Designing a nanobody against an Lrp/AsnC ligand binding domain

The target is an Lrp/AsnC ligand binding domain-containing protein from a Paracoccaceae bacterium, and the sequence used here may be just one domain of it. The site spans a helix, the loop that follows it and an adjoining strand. The binder is a nanobody of 121 residues.

Target sequence: MHCVFVQFRCTPGRTYEVATAIYDREIVSELFSTSGEWDLIAKVYVPDGADIGHYLSENLFDVPGISRTLTTMTFKAF

Starting nanobody: QVQLVESGGGLVQAGGSLRLSCAASGFTSSIISMHWYRQAPGKEREWVAAINWRKGSTHYADSVKGRFTISRDNAKNTVYLQMNSLKPEDTAVYYCNVGVLPDSLGMESYWGQGTQVTVSS

Structure prediction before any mutation:
């Protein structure tokens, strides 16, 4: 498993609905609302050898109300 | 440049049917999903249906389940919304939304101009 962080921009006023739908996809280990330009941040474990973009697109990015995302790759946990 | 061309809206009697189309072009990146939204006069825009582009799985708002069907033609980058058993409360401007995955960093979405659907009682 490889850990990535995904930030989400949601349709205004719909962040709670979007967060619920994201969590229900059962691939997010932790999910938080955030201040600033982004509305949510998720910690996601991607199977080794999987294409990260395809994995997220197939399982997460089709949730209604997501307008933009940013995926941050990680290298090492401390 | 990204372009979304919607069609199929019109006036129909309650109980009738319409089929909406939305063709997407101008992409250099992969389509993630296509969605239909609608906005009735004086109301907030609401989500109606979605189709995952790679998996083909479909999802619907409760208010349209069993009456509306979303489908796609991958070769034409086109999504359809078959609307059956139409009710006056389905009257709205219907918008197409496409999510795309440019390179490696995240998804972006684009909106069509909308097509009017009017259901008379």
């Amino acid at each position: 498993m490889h850990c990535v962080f995904v930030q989400f921009r949601c349709t205004p006023g719909r962040t709670y609905e979007v967060a619920t739908a994201i969590y229900d996809r059962e691939i997010v280990s932790e999910l938080f609302s955030t201040s600033g330009e982004w509305d949510l941040i998720a910690k996601v474990y991607v199977p080794d050898g999987a294409d990260i973009g395809h994995y997220l697109s197939e399982n997460l990015f089709d949730v209604p109300g997501i307008s933009r995302t940013l995926t941050t790759m990680t290298f090492k946990a401390f | 440049q990204v372009q979304l061309v919607e069609s199929g809206g019109g006036l129909v009697q309650a109980g009738g049917s319409l089929r909406l189309s939305c063709a997407a072009s101008g992409f250099t990146s992969s389509i993630i999903s296509m969605h239909w939204y609608r906005q009735a006069p004086g109301k907030e825009r609401e989500w109606v249906a979605a189709i995952n582009w790679r998996k083909g799985s479909t999802h619907y708002a409760d208010s349209v389940k069993g009456r509306f069907t979303i489908s796609r033609d991958n070769a034409k980058n086109t999504v359809y919304l078959q609307m059956n058993s139409l009710k006056p409360e389905d009257t709205a401007v219907y918008y197409c939304n496409v999510g795309v995955l440019p390179d490696s960093l995240g998804m972006e979405s684009y909106w069509g101009q909308g097509t009017q659907v009017t259901v008379s009682s």

Numbering runs sequentially along each chain and follows no antibody scheme. All structures and changes in binding described here are computed, and none is confirmed by measurement.

At the start, the nanobody's CDR1 places I32 against target S57 and F61, S33 against target D62, and H35 against target P64. From the framework, W47 also rests on P64, and Y37 hydrogen-bonds to the backbone of target G65. In CDR2, N52, R54 and K55 face the target's helix around E58. CDR3 runs alongside the target's strand, with L105, M107 and S109 making backbone hydrogen bonds to target T71, T69 and S67 respectively. Every substitution below is in the nanobody, and each round starts from the best design so far.

In round 1, the S33R, A50I, L101F, L105R variant is set against the starting design, and its predicted binding is inferior. The variant cannot be placed on the target with confidence, so its new contacts are unknown. S33 and A50 sit near target D62, while L101 and L105 lie in CDR3 beside the helix and strand. All four side chains grow, so crowding is a possible cause.

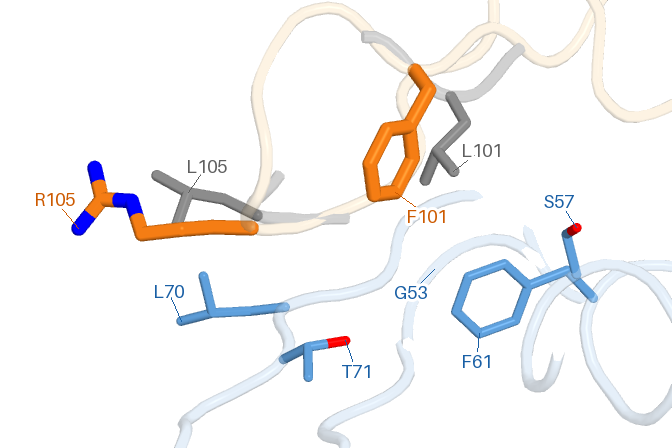
L105R and L101F near target G53, S57, F61, L70 and T71, with old side chains in gray, new ones in orange and target residues in blue. These views use one predicted model apiece and draw its polar contacts as dashes; the text goes by what most predictions agree on, which may be fewer bonds.

Round 2 tries I32M, L101P and E108Y, and the computed comparison with the best design so far comes out worse. Again no reliable binding arrangement emerges. I32 lies against target S57 and F61, whereas L101 and E108 only graze the target. A longer side chain at 32 might fit poorly, or proline might bend CDR3, but these effects cannot be separated.

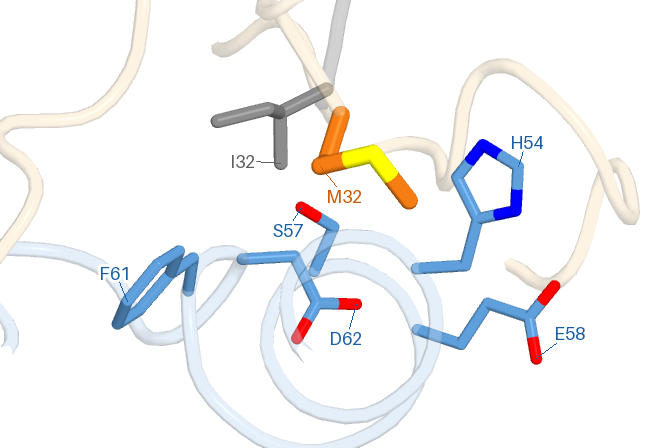
I32M, laid onto the earlier design's pose, near target H54, S57, E58, F61 and D62.

Round 3 combines H35R, A50H, R54S and L105M, a set predicted to reduce affinity. Its position on the target is uncertain. Serine cannot reproduce the salt bridge from nanobody R54 to target E58, and arginine replaces the histidine ring that rests on target P64. Either change could contribute.

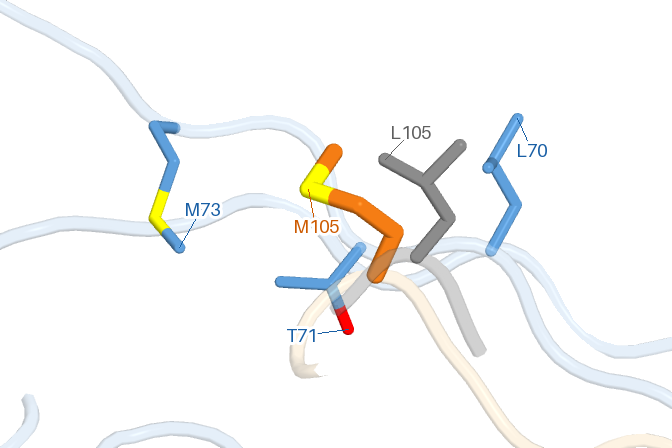
L105M beside target L70, T71 and M73.

In round 4, the I32V variant is weighed against the best design so far, and its predicted binding is far superior. Valine lies against target S57 and F61 just as isoleucine does, so the contacts do not explain the gain. It keeps the branched, nonpolar shape with one carbon fewer, which may suit a tight space. I32V is carried forward.

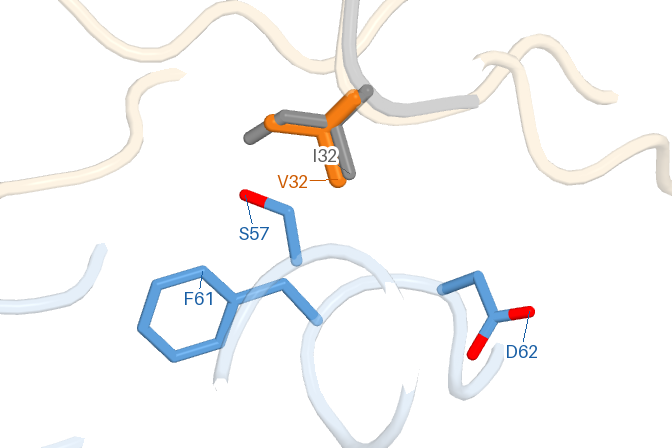
I32V beside target S57, F61 and D62.

Round 5 brings L105P, M107I, E108P and S109A, and the computed result is far worse. No dependable complex is obtained. All four positions lie in the stretch of CDR3 that pairs with the target's strand. Proline has no backbone NH to donate and restricts the chain's shape, so two of them may disrupt that pairing. Alanine also lacks the hydroxyl that S109 offers to the backbone of target S67.

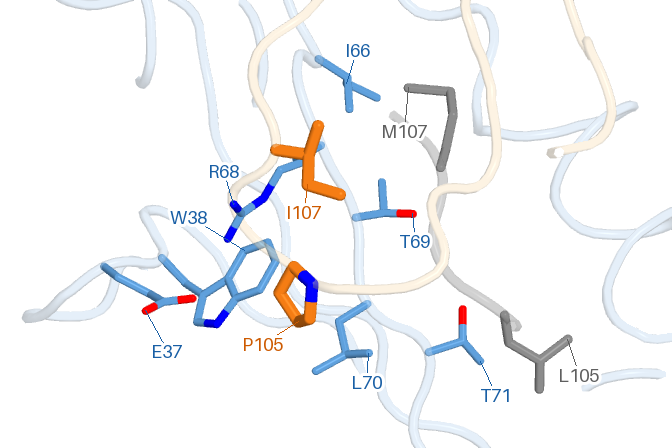
M107I and L105P, laid onto the earlier design's pose, near target E37, W38, I66 and R68 to T71.

Round 6 makes V32E, S33R and K55H, together predicted to cut affinity sharply. The model finds no convincing placement. Glutamate puts a charge where valine meets target F61, and histidine replaces the lysine lying along target E58. Arginine at 33 might seem a good partner for target D62, yet both variants containing it fare poorly, each with other changes present.

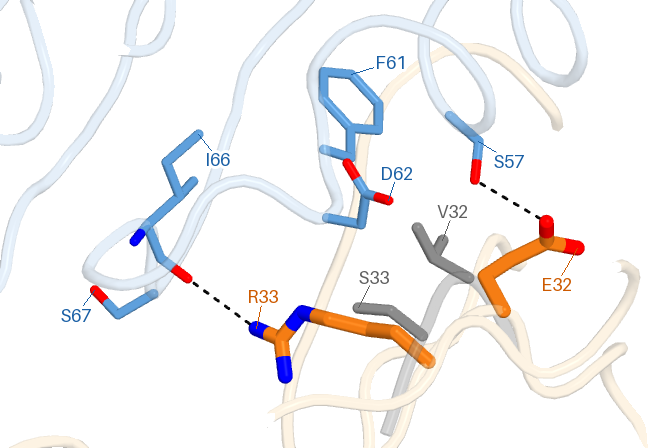
S33R and V32E near target S57, F61, D62, I66 and S67.

In round 7, the N52H, R54Y, L105S variant is compared with the best design so far, and its modelled binding is far inferior. Its contacts cannot be read reliably. Nanobody N52 hydrogen-bonds to target D62 and to the backbone of target S57 and E58, a geometry a ring may struggle to match. Tyrosine gives up the charge that pairs with E58, and serine removes most of the side chain that now touches target M73.

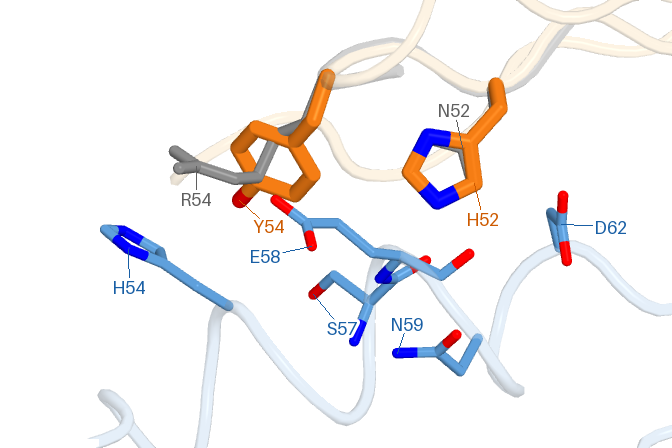
N52H and R54Y, laid onto the earlier design's pose, near target H54, S57, E58, N59 and D62.

Round 8 tests N52T, G106S and S109T, and predicted binding comes out worse. T52 hydrogen-bonds to target E58 but loses asparagine's bonds to the helix backbone and to D62. Nanobody S57 and H59 gain hydrogen bonds to target E58 and D62 respectively, and H35 shifts from target P64 to D62. Meanwhile V32 leaves target F61, and R54 stops packing against E58. Since positions 106 and 109 keep their contacts, the likeliest cause is the rearrangement around 52, where the new bonds apparently do not repay the losses.

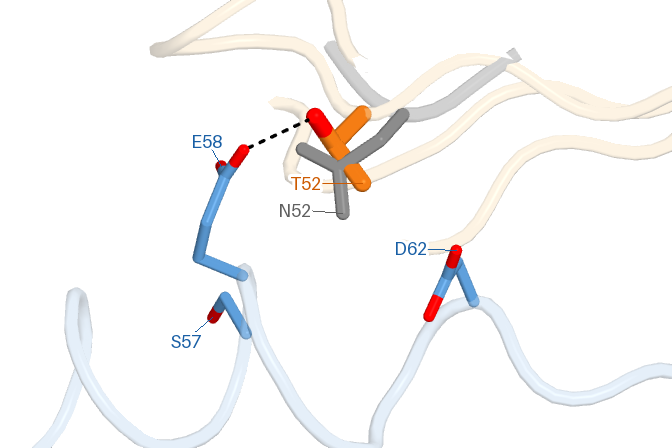
N52T beside target S57, E58 and D62.

Round 9 introduces V32Y, L105S and G106I, with a large predicted loss of affinity. The binding arrangement is unresolved. Tyrosine is much bulkier than the valine against target S57 and F61, and serine again strips away the nonpolar side chain near target M73. Isoleucine adds a branched group where glycine only brushes target T69 and L70. Any of these could be responsible.

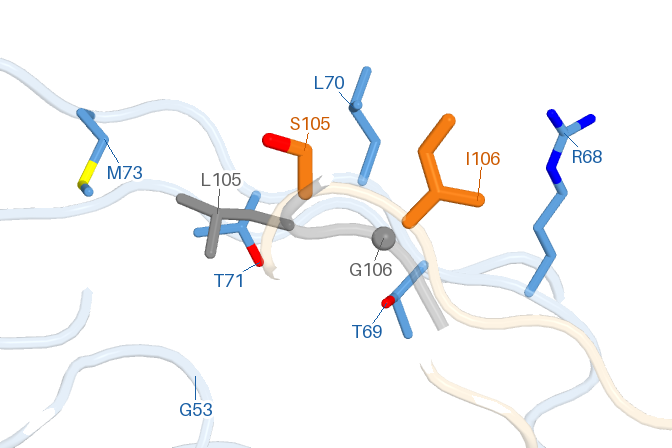
L105S and G106I near target G53, R68 to T71 and M73.

In round 10, the N52H, G106Y, M107I variant is set against the best design so far, and its predicted binding is far inferior. There is no trustworthy structure to inspect. N52H again removes the asparagine at the target's helix. M107 reaches target F61, I66 and T69, and the shorter isoleucine may not span that patch, though it is never tested alone.

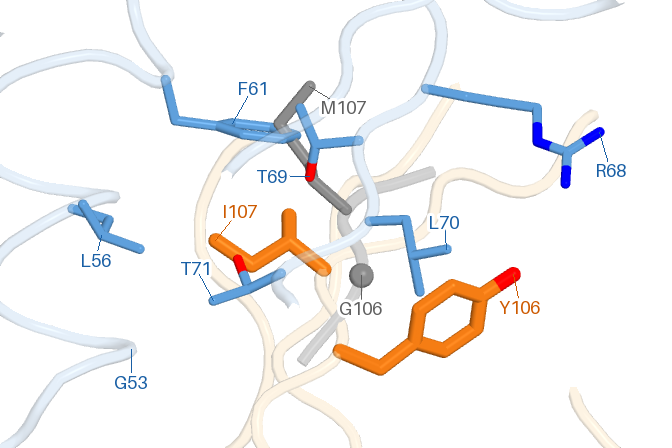
M107I and G106Y near target G53, L56, F61 and R68 to T71.

Round 11 tries V100I, G106E, M107Y and E108D, and the computed comparison comes out better. Y107 covers target F61, I66 and T69 as methionine does and extends to S67 and R68. It keeps the backbone pairing with T69, although a further hydrogen bond to that residue is lost. Where E108 only grazes the strand, the shorter D108 packs against target R68 and forms a salt bridge with it. I100 has no lasting target contact, and E106 only skims T69 and L70. The changes at 107 and 108 offer plausible explanations, but neither is isolated. All four are carried forward.

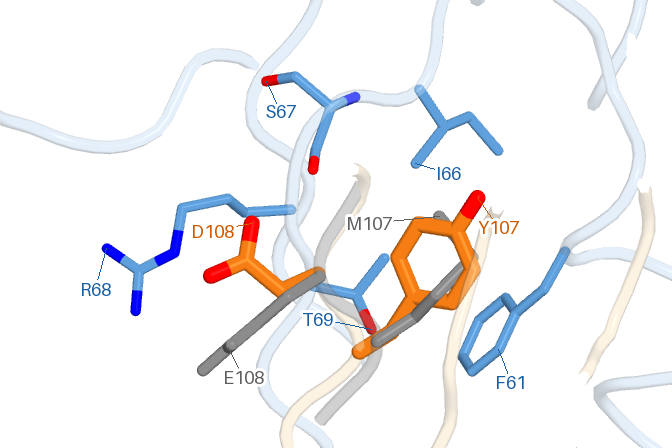
M107Y and E108D beside target F61 and I66 to T69.

Round 12 combines S30G, S104P and Y107M, a set predicted to be about neutral for affinity. Methionine gives up the contacts with target S67 and R68 and restores the extra hydrogen bond to T69. P104 lightly touches target G53 and T71, and nanobody L105 gains contact with target M73. Position 30 in CDR1 makes no steady contact before or after. The exchanges appear to balance, and the round 11 design stays.

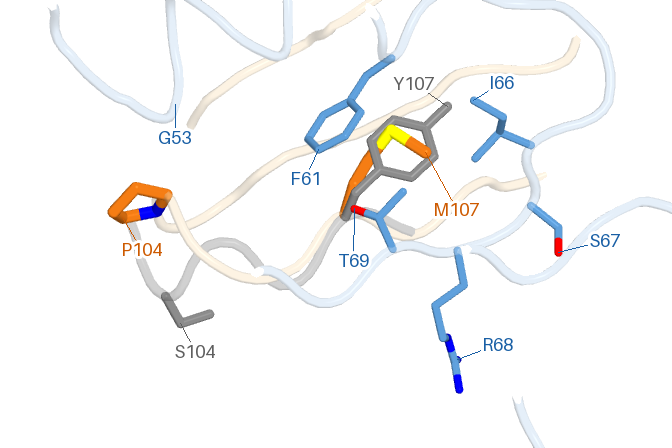
Y107M and S104P near target G53, F61 and I66 to T69.

In round 13, the S29D, S104P, Y107M variant is weighed against the best design so far, and its modelled binding is inferior. M107 and L105 behave as in the previous round, and P104 just brushes target G53. Comparing the two rounds casts suspicion on S29D, but neither residue at this CDR1 position holds a target contact, so the interface offers no clear explanation.

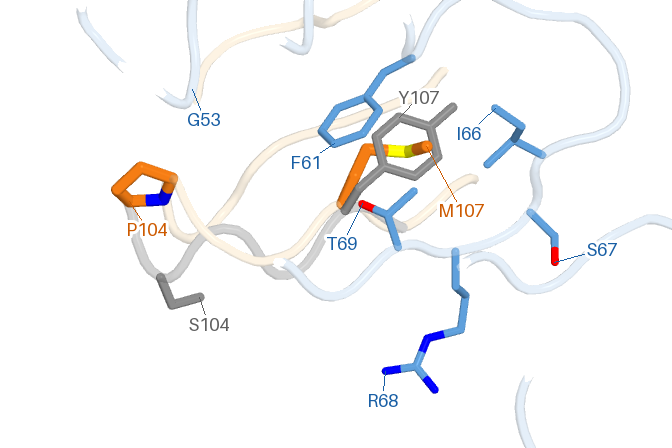
Y107M and S104P with target G53, F61 and I66 to T69.

Round 14 tests P102L, S104P and Y107M, and predicted binding comes out better. The contacts at 104, 105 and 107 repeat those of round 13, but nanobody E106 now forms a salt bridge with target R68. P102L is what distinguishes this set, although L102 has no steady contact of its own. Removing that proline may let CDR3 settle differently and bring E106 within reach. All three are carried forward, so position 107 is methionine again.

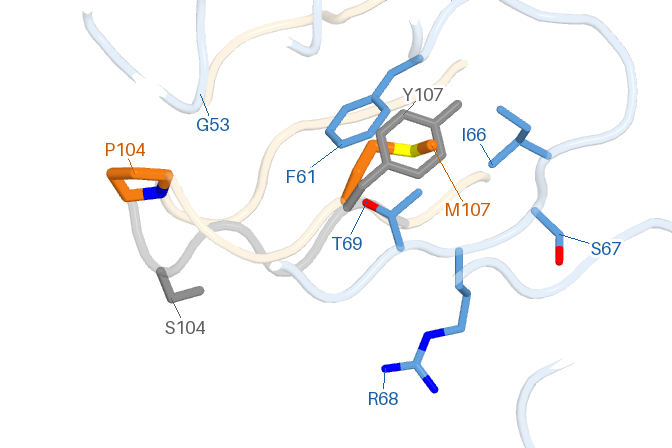
Y107M and S104P beside target G53, F61 and I66 to T69.

Round 15 makes S109N alone, which is predicted to reduce affinity. Asparagine keeps the backbone pairing and the packing with target S67, but the hydrogen bond from the serine side chain to the S67 backbone disappears. A short hydroxyl seems better placed for that bond than a longer amide. S109 stays.

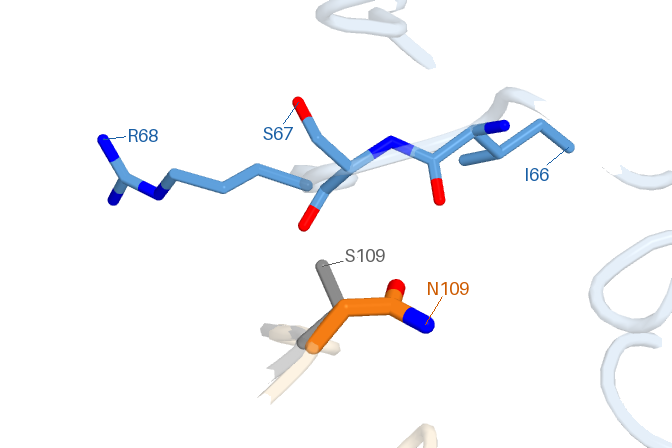
S109N beside target I66, S67 and R68.

In round 16, the D108N variant is compared with the best design so far, and their predicted binding is indistinguishable. The salt bridge and packing with target R68 give way to a hydrogen bond. A neutral polar partner therefore seems sufficient here, at least with nanobody E106 nearby. D108 is retained.

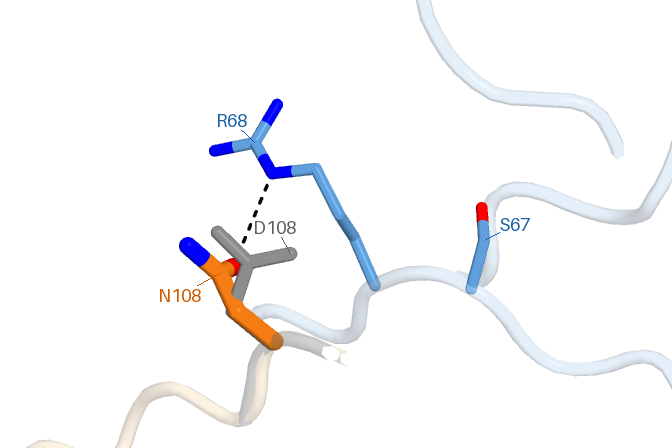
D108N beside target S67 and R68.

Round 17 brings K55R, L101Y and S109V, and the computed result is roughly equivalent. R55 stays against target E58 and adds a hydrogen bond to target N59. Y101 keeps leucine's contacts with target G53 and F61, adds S57, and hydrogen-bonds to the G53 backbone. However, V109 loses the side-chain bond to target S67, and nanobody M107 loses contact with target I66. Gains at the helix may offset losses near the strand, and the set is not adopted.

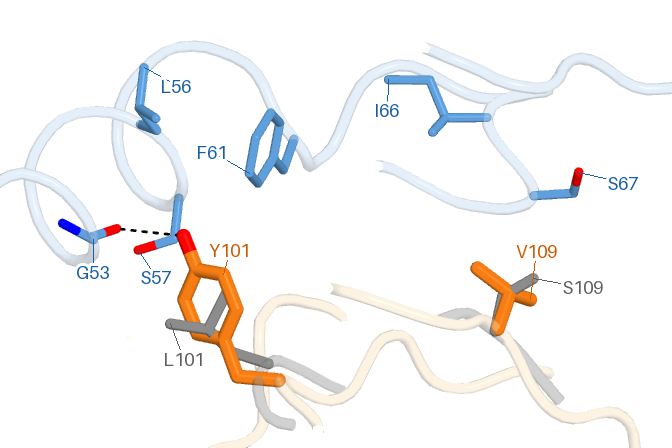
L101Y and S109V near target G53, L56, S57, F61, I66 and S67.

Round 18 introduces S33G, N52L and L105F, with a large predicted fall in affinity. G33 no longer rests on target D62. L52 still touches D62, but its nonpolar side chain makes none of asparagine's hydrogen bonds. F105 preserves the contacts with target T71 and M73, while nanobody M107 loses target I66. The losses around D62 and the helix are the most likely cause, though the substitutions are not tested separately.

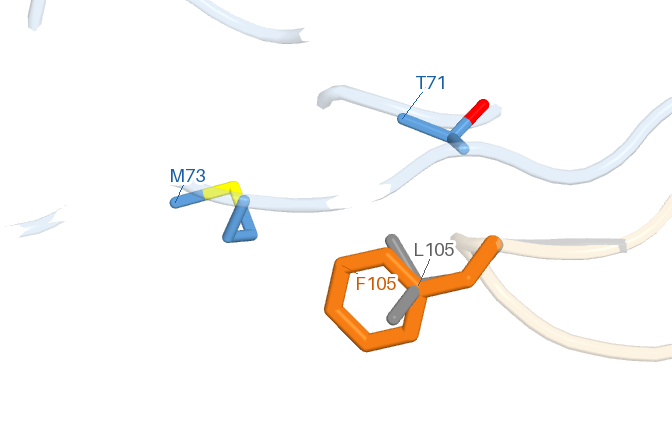
L105F beside target T71 and M73.

The best design overall is the one from round 14. It carries I32V, V100I, P102L, S104P, G106E and E108D, and its predicted binding is far better than that of the start. Its interface is modelled with confidence and also includes a salt bridge from framework E44 to target R14.

Final nanobody: QVQLVESGGGLVQAGGSLRLSCAASGFTSSIVSMHWYRQAPGKEREWVAAINWRKGSTHYADSVKGRFTISRDNAKNTVYLQMNSLKPEDTAVYYCNVGILLDPLEMDSYWGQGTQVTVSS

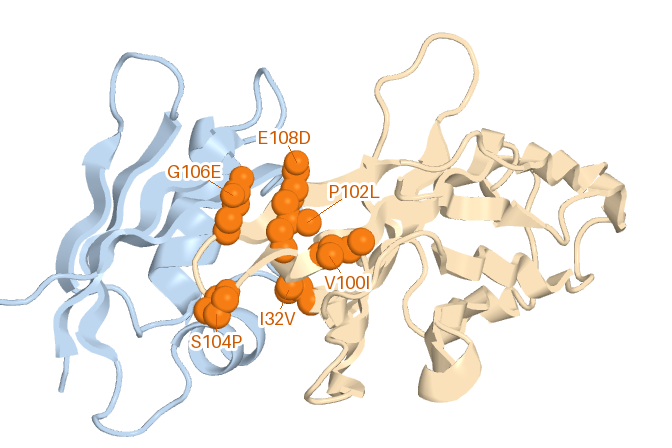
The whole final complex, with the target in pale blue, the nanobody in pale orange and the side chains that differ from the start as orange spheres.

For this target, the predictions favor a CDR3 whose backbone pairs with the target's strand through positions 105, 107 and 109. They favor a sizeable nonpolar side chain such as leucine at 105, methionine or tyrosine at 107 over target F61 and I66, and serine at 109 for its extra bond to target S67. Target R68 is well served by glutamate at 106 and aspartate or asparagine at 108. Proline is accepted at 104, while the variant with prolines inside the paired stretch fares badly.

Along the target's helix and loop, the predictions favor a small branched nonpolar residue at nanobody position 32, where valine gives the clearest single gain. They also favor keeping S33 and N52 by target D62, R54 paired with target E58, and H35 and W47 on target P64. The changes to avoid appear to be bulk or charge at 32, loss of the asparagine at 52 or the arginine at 54, and disruption of the strand pairing, although these warnings come from rounds with several substitutions at once.